Student: The target is an aspartyl protease, with this sequence: MGHTVVKVKVYNPSDGSKSLDLELLVDTGSTYTWIRNDRLMRLNISPIGRRKFRTIEGRIIEREIGEAVVECMGRRATTIVVFAEKNDSEVLGLHALEGLGLEVDPITRQLKEVEAILAL

The starting minibinder is: SEAILDKLFALIGESDDFRTVFDRFRYRHGPFEDLPDAQLERIYQELRRELRERRRAAAARAAQ

Modelled complex:
């Protein structure tokens, strides 16, 4: 159907002197944000571990993960990023959206600010 | 320059073991952003040749 693509600025949490401006597809079906490995390496983001993911075809794949600061619509959040390989999609995932306090408006298909974030 | 860095990092990202490739070249040459464009171009060509050789070796194994 329709797609939501947003501009995101990405930083290394340990060194904000470099950033990259990316356009990412918003995918609320993805827990984590996926960014190409070469982009994360340009930012000197180091892996902190590996995770297993199930593809739509049912195969299990394994990818490195790291931490990045994402900035969108004037908001910033630190989030898990997956080191995406050549054939993976680059997406802004649900964990990042929640950290940013943003959601997809189902009518306009644009990001909007969440009115209130769930308290403890 | 940003253009040469972009294509160098994109090439590193295409390798089968990009982490090992990246770490080796960074250790040997230091931070890439500090290097003159001529040196970055030489590193790019060196990496390109190495990946071509790896692809040929992999294709030869798959043909058996």
């Amino acid at each position: 159907m329709g797609h939501t693509v947003v501009k995101v600025k990405v930083y290394n949490p340990s060194d904000g002197s470099k950033s990259l401006d990316l356009e990412l597809l918003v995918d609320t079906g993805s827990t984590y944000t996926w960014i190409r490995n070469d982009r994360l390496m340009r930012l000197n983001i180091s892996p902190i571990g590996r995770r297993k993911f199930r593809t739509i075809e049912g195969r299990i794949i394994e990818r490195e993960i790291g931490e990045a600061v994402v900035e969108c619509m004037g908001r910033r959040a630190t989030t898990i990023v997956v080191f995406a390989e050549k054939n993976d999609s680059e997406v802004l995932g649900l964990h990042a959206l929640e950290g940013l306090g943003l959601e997809v408006d189902p009518i306009t298909r644009q990001l909007k600010e969440v009115e209130a974030i769930l308290a403890l | 320059s940003e253009a040469i860095l972009d294509k160098l990092f994109a090439l590193i990202g295409e390798s089968d073991d990009f982490r090992t490739v990246f770490d080796r070249f960074r250790y040997r040459h230091g931070p890439f952003e500090d290097l003159p464009d001529a040196q970055l171009e030489r590193i790019y060509q060196e990496l390109r040749r190495e990946l071509r050789e790896r692809r040929r070796a992999a294709a030869a194994r798959a043909a058996q």

All structures and binding effects here come from computation, not measurement.

The first round makes Phe9Asp and Ala10Tyr in the binder's first helix. Phe9 rests against target Met41 and Arg42, while Ala10 grazes target Arg36 and Asp38. Is binding up, down, or flat?

Tutor: Down, in the prediction, with no reliable bound arrangement. Putting a charge against the target's oily Met41 may be responsible, though the two changes can't be separated.

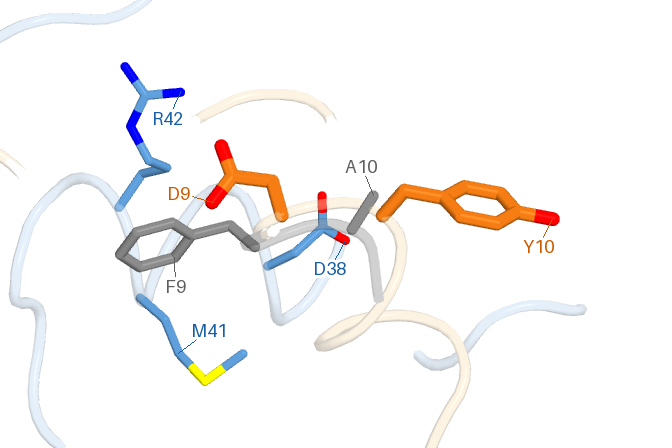
Phe9Asp and Ala10Tyr overlaid on the parent's pose, with old side chains gray, new ones orange, and target Asp38, Met41 and Arg42 blue. Only one of the repeated predictions is pictured each time, with dashes for its possible hydrogen bonds; the text counts only contacts that most of the models share.

Student: Asp6, in the same helix, forms a salt bridge with target Arg42. Your verdict on Asp6Glu: tighter, looser, or the same?

Tutor: Looser, as modelled, and the binder's placement becomes uncertain. The charge is unchanged, so the longer side chain may suit the bridge's geometry less well.

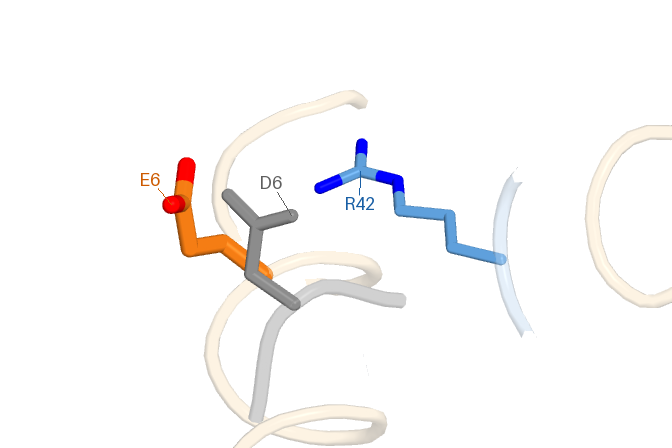
Asp6Glu beside target Arg42.

Student: Phe18, in the binder's second helix, lies against target Asn37 and Met41. What does Phe18Trp do to affinity?

Tutor: It raises predicted affinity, so Trp18 enters the parent sequence. Tryptophan keeps both contacts, reaches target Pro47, Glu64 and Phe83, and hydrogen-bonds to Glu85. Its larger ring system probably covers this surface better, while offering an NH that phenylalanine lacks.

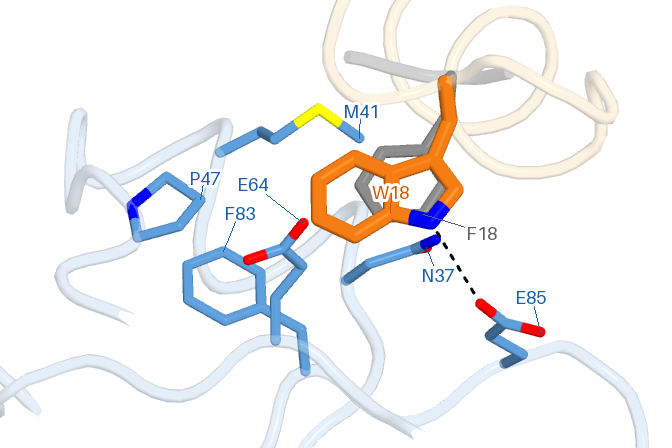
Phe18Trp among target Asn37, Met41, Pro47, Glu64, Phe83 and Glu85.

Student: Phe9 now touches target Asp38, Met41 and Arg42. In the second helix, Arg19 meets target Pro47 and pairs with Glu64, and Phe22 touches target Met41. Would a variant with Phe9Asp, Arg19Ala and Phe22Tyr outcompete the parent sequence?

Tutor: No, it is predicted to lose badly, and no dependable complex emerges. Stripping nonpolar contact from both helices is a plausible cause.

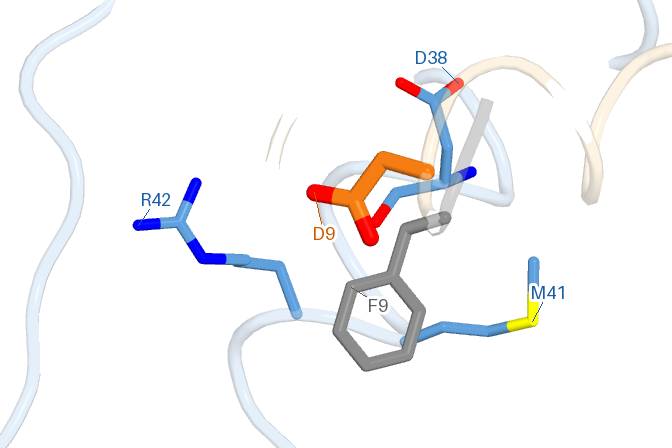
Phe9Asp overlaid on the parent's pose, near target Asp38, Met41 and Arg42.

Student: Binder Phe9, Ile12 and Trp18 all gather around target Met41. How do Phe9Trp, Ile12Thr and Trp18Asn together affect recognition?

Tutor: Predicted recognition suffers greatly, leaving no trustworthy pose. Smaller, more polar residues at 12 and 18 probably dismantle the hydrophobic cluster. What Trp9 does by itself remains unknown.

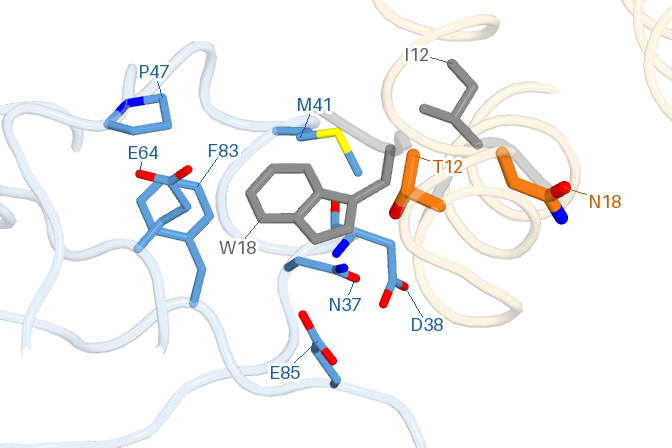
Trp18Asn and Ile12Thr overlaid on the parent's pose, with target residues including Asn37, Met41 and Phe83.

Student: Next are Glu2Pro, Phe9Met and Arg26Tyr. Glu2, early in the first helix, pairs with target Arg42, Phe9 covers target Asp38, Met41 and Arg42, and Arg26 in the second helix skims target Asn44. Up, down, or flat?

Tutor: Computed binding is down. Met9 keeps phenylalanine's partners, but Pro2 hardly reaches Arg42, Tyr26 has no lasting contact, and Trp18 leaves target Pro47. The missing salt bridge may contribute.

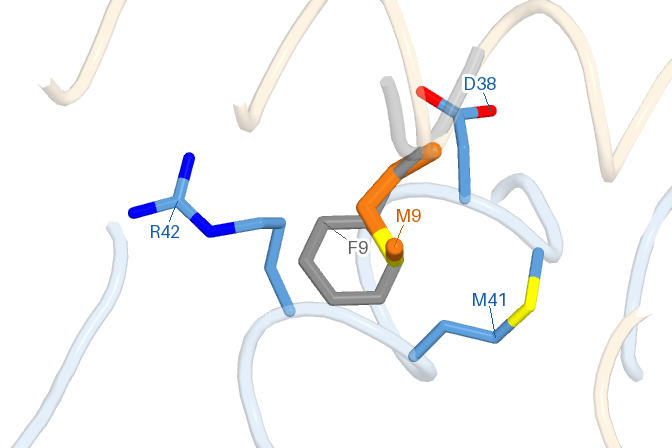
Phe9Met against target Asp38, Met41 and Arg42.

Student: Gly13, late in the first helix, hydrogen-bonds through its backbone to target Asn37. Is Gly13Ala tighter, looser, or the same?

Tutor: About the same in the prediction, so glycine stays. Alanine touches target Asp38 instead of making that bond, and binder Glu2 gains a salt bridge to target Lys18. The gains and loss may cancel.

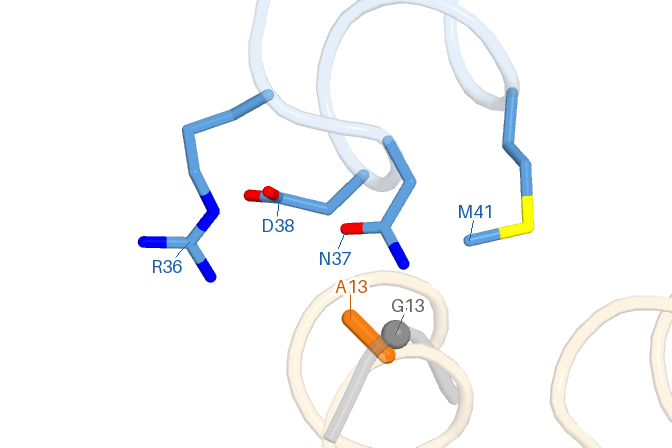
Gly13Ala near target Arg36, Asn37, Asp38 and Met41.

Student: Back to Phe9, on target Asp38, Met41 and Arg42. What does Phe9Val alone do to affinity?

Tutor: Nothing meaningful; modelled affinity holds steady, and the parent sequence stands. Valine reaches the same residues, suggesting that nonpolar contact here doesn't require a ring.

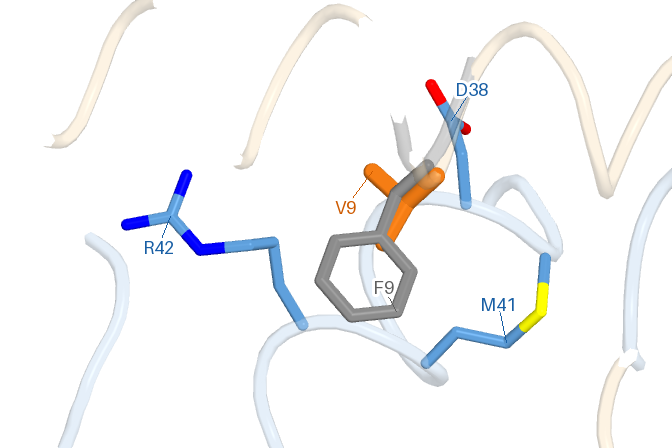
Phe9Val against target Asp38, Met41 and Arg42.

Student: Would Phe9Tyr, at that same patch, outcompete the parent sequence?

Tutor: Yes, it is expected to, and Tyr9 is carried forward. It lies on target Met41 and Arg42, although its Asp38 contact drops out, as do binder Leu5's with Arg42 and Trp18's with Pro47. These contacts don't explain the gain.

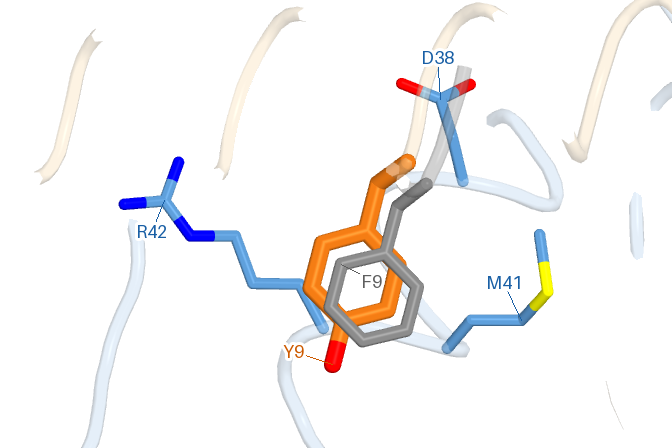
Phe9Tyr with target Asp38, Met41 and Arg42.

Student: At opposite ends of the first helix, Glu2 pairs with target Arg42 and Glu14 brushes target Arg36 and Lys86. Can you help me understand how Glu2Asp with Glu14Leu affects recognition?

Tutor: Recognition is predicted to suffer. Asp2 keeps the bridge and Leu14 leans on Lys86, but binder Glu33 loses a salt bridge with target Lys18. That loss might outweigh the added packing.

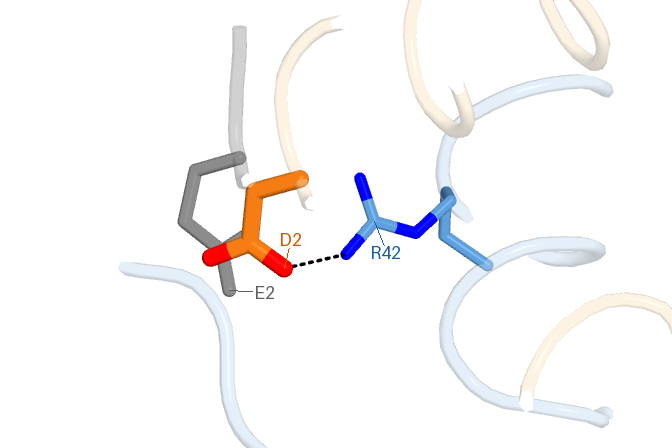
Glu2Asp beside target Arg42.

Student: Take Glu33 itself, the binder loop residue paired with target Lys18. Up, down, or flat after Glu33Met?

Tutor: Down, as computed. Methionine still touches the lysine but can't complement its charge. A new hydrogen bond from binder Arg26 to target Asn44 apparently doesn't compensate.

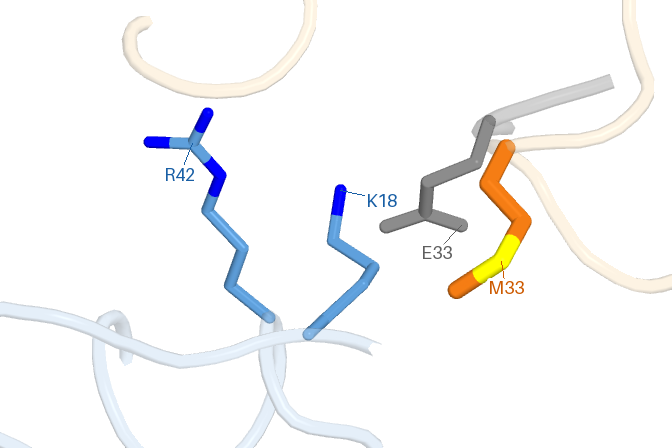
Glu33Met near target Lys18 and Arg42.

Student: Binder Arg19 rests on target Pro47 and forms a salt bridge with Glu64. What's the verdict on Arg19Gly?

Tutor: Far looser, by prediction, with no convincing placement. Glycine removes the entire side chain and tends to destabilise helices, so either lost contact or a floppier second helix could be responsible.

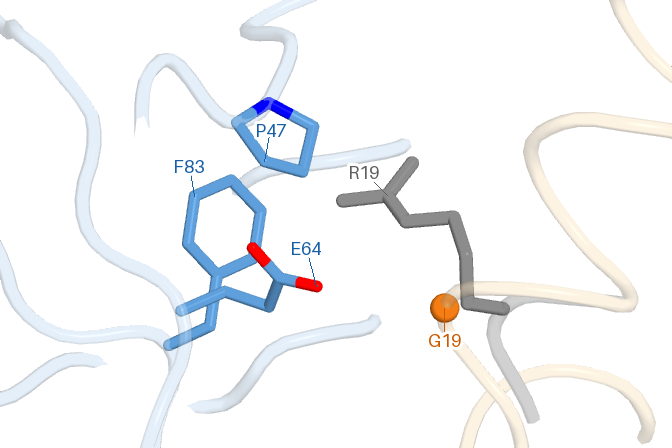
Arg19Gly near target Pro47, Glu64 and Phe83.

Student: Returning to Glu33 and its bridge to target Lys18, what does Glu33Phe do to affinity?

Tutor: It lowers predicted affinity sharply, and the bound arrangement is uncertain. The charge pair is again impossible, and a rigid ring may be harder to accommodate than flexible methionine.

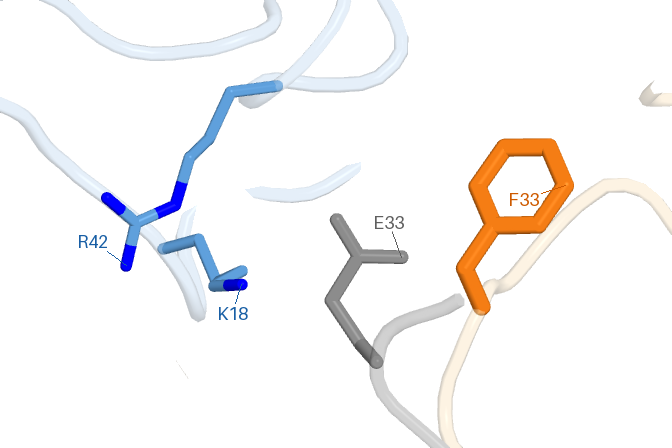
Glu33Phe near target Lys18 and Arg42.

Student: In the second helix, Phe22 touches target Met41, while His29 has no consistent target partner. Would Phe22Trp with His29Tyr outcompete the parent sequence?

Tutor: Yes, the prediction suggests so, and both are kept. Trp22 stays on Met41, and Tyr29 still lacks a steady partner. A broader ring over the methionine is a plausible explanation, but neither change is tested alone.

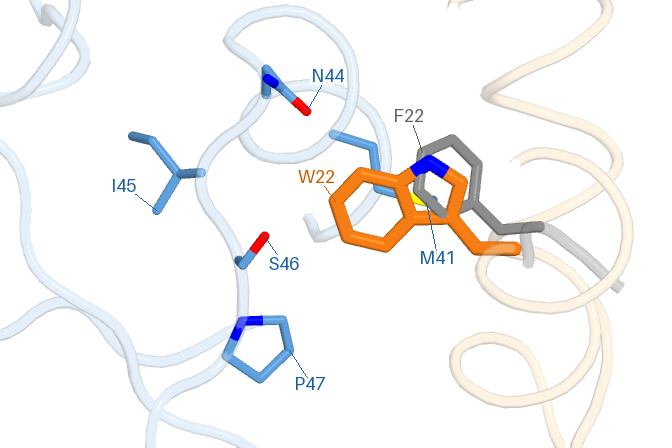
Phe22Trp with target Met41, Asn44, Ile45, Ser46 and Pro47.

Student: Leu5 in the first helix now lies against target Arg42, and binder Arg26 hydrogen-bonds to target Asn44. How does recognition respond to Leu5Phe with Arg26Glu?

Tutor: Modelled recognition suffers greatly. Phe5 only grazes Arg42, and Glu26 makes no lasting contact. Binder Arg19 also loses its bridge to target Glu64, though Trp22 reaches target Pro47. The losses along both helices probably add up.

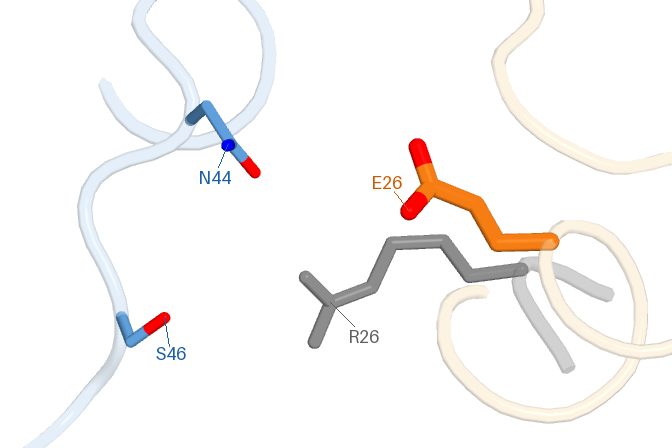
Arg26Glu near target Asn44 and Ser46.

Student: Now Ile4Leu, Ser15Ala and Arg19Leu. Ile4 in the first helix and Ser15 in the following loop have no steady target contacts, while Arg19 meets target Pro47 and pairs with Glu64. Up, down, or flat?

Tutor: Predicted binding is up, and all three join the parent sequence. Leu19 sits against Pro47 and Glu64 without a salt bridge, while Leu4 and Ala15 stay off the interface. Unlike glycine, leucine preserves packing and favors a helix, which may matter more here than charge. The other two changes could also help indirectly.

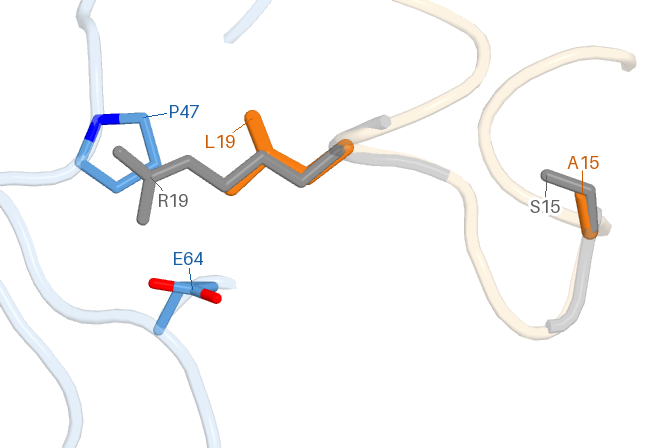
Arg19Leu and Ser15Ala, with target Pro47 and Glu64.

Student: Binder Tyr9 currently covers target Asp38, Met41 and Arg42. Trp18 touches target Asn37, Met41, Glu64 and Phe83 and hydrogen-bonds to Glu85. Are Tyr9Asn and Trp18Glu together tighter, looser, or the same?

Tutor: Much looser, as modelled, with no credible pose. Losing both rings probably uncovers Met41, and the new glutamate may be repelled by target Glu64 and Glu85.

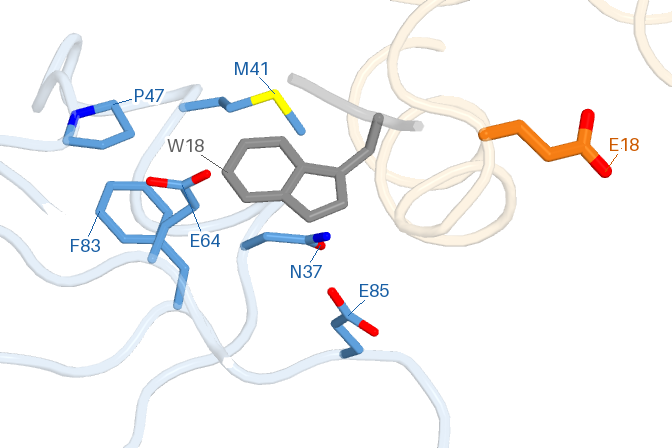
Trp18Glu overlaid on the parent's pose, among target Asn37, Met41, Pro47, Glu64, Phe83 and Glu85.

Student: Binder Glu33 still pairs with target Lys18. What does Glu33Asp do to affinity?

Tutor: Computed affinity holds steady, so Glu33 remains. Aspartate keeps the salt bridge, and binder Trp22 picks up target Ser46. Set beside methionine and phenylalanine, this suggests that charge matters more than length at 33.

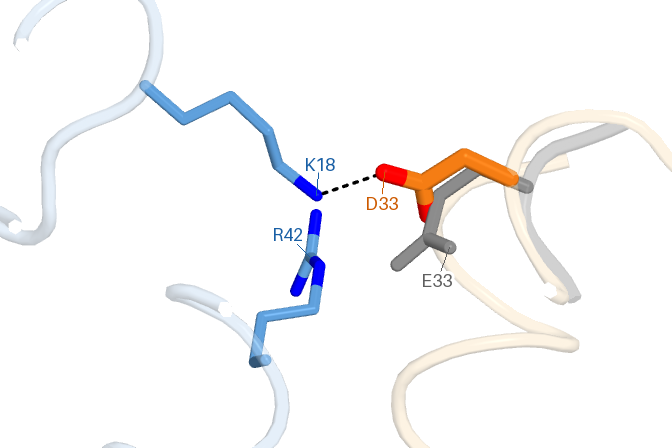
Glu33Asp near target Lys18 and Arg42.

Student: Binder Gly13 retains its backbone hydrogen bond to target Asn37. Would Gly13Pro outcompete the parent sequence?

Tutor: No, it is expected to lose by a wide margin, and its position on the target is unresolved. Since alanine is tolerated, the likely problem is proline's constrained backbone and missing NH, which could distort the helix end.

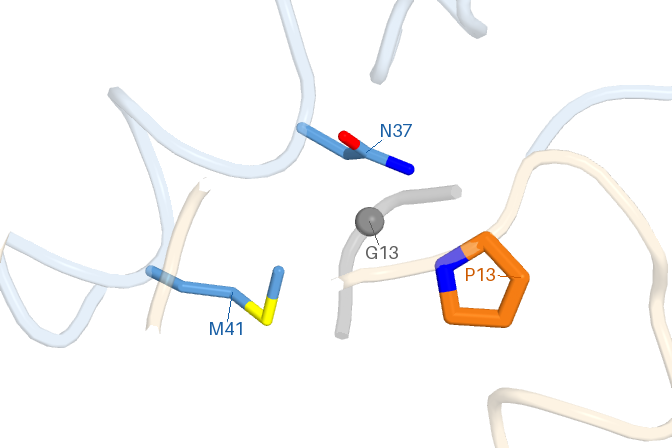
Gly13Pro overlaid on the parent's pose, beside target Asn37 and Met41.

Student: Which design comes out best overall?

Tutor: The one carrying Ile4Leu, Phe9Tyr, Ser15Ala, Phe18Trp, Arg19Leu, Phe22Trp and His29Tyr. It is predicted to bind far better than the start, with a confidently modelled interface. Its sequence is: SEALLDKLYALIGEADDWLTVWDRFRYRYGPFEDLPDAQLERIYQELRRELRERRRAAAARAAQ

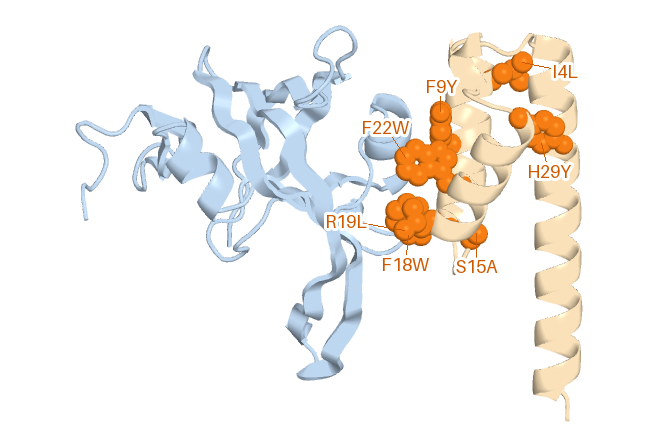
The final complex, with the target pale blue, the binder pale orange, and side chains that differ from the start as orange spheres.

Student: So what does this target want from a binder?

Tutor: The predictions favor a hydrophobic cluster around target Met41, built from binder positions 9, 12, 18 and 22. Tryptophan at 18, reaching toward target Phe83 and Glu85, and tyrosine at 9 each help on their own. Isoleucine is retained at 12. Tryptophan at 22 and leucine at 19, the latter against target Pro47, are supported only in combination with other changes.

Around that cluster, the predictions favor acidic side chains facing the target's positive charges: Glu2 and Asp6 for Arg42, and glutamate or aspartate at 33 for Lys18. Length seems to matter at 6, where aspartate is preferred. Position 13 suits glycine or alanine.

They disfavor proline at 13, glycine at 19, hydrophobic replacements at 33, and combinations that put small polar or acidic residues at 9 or 18.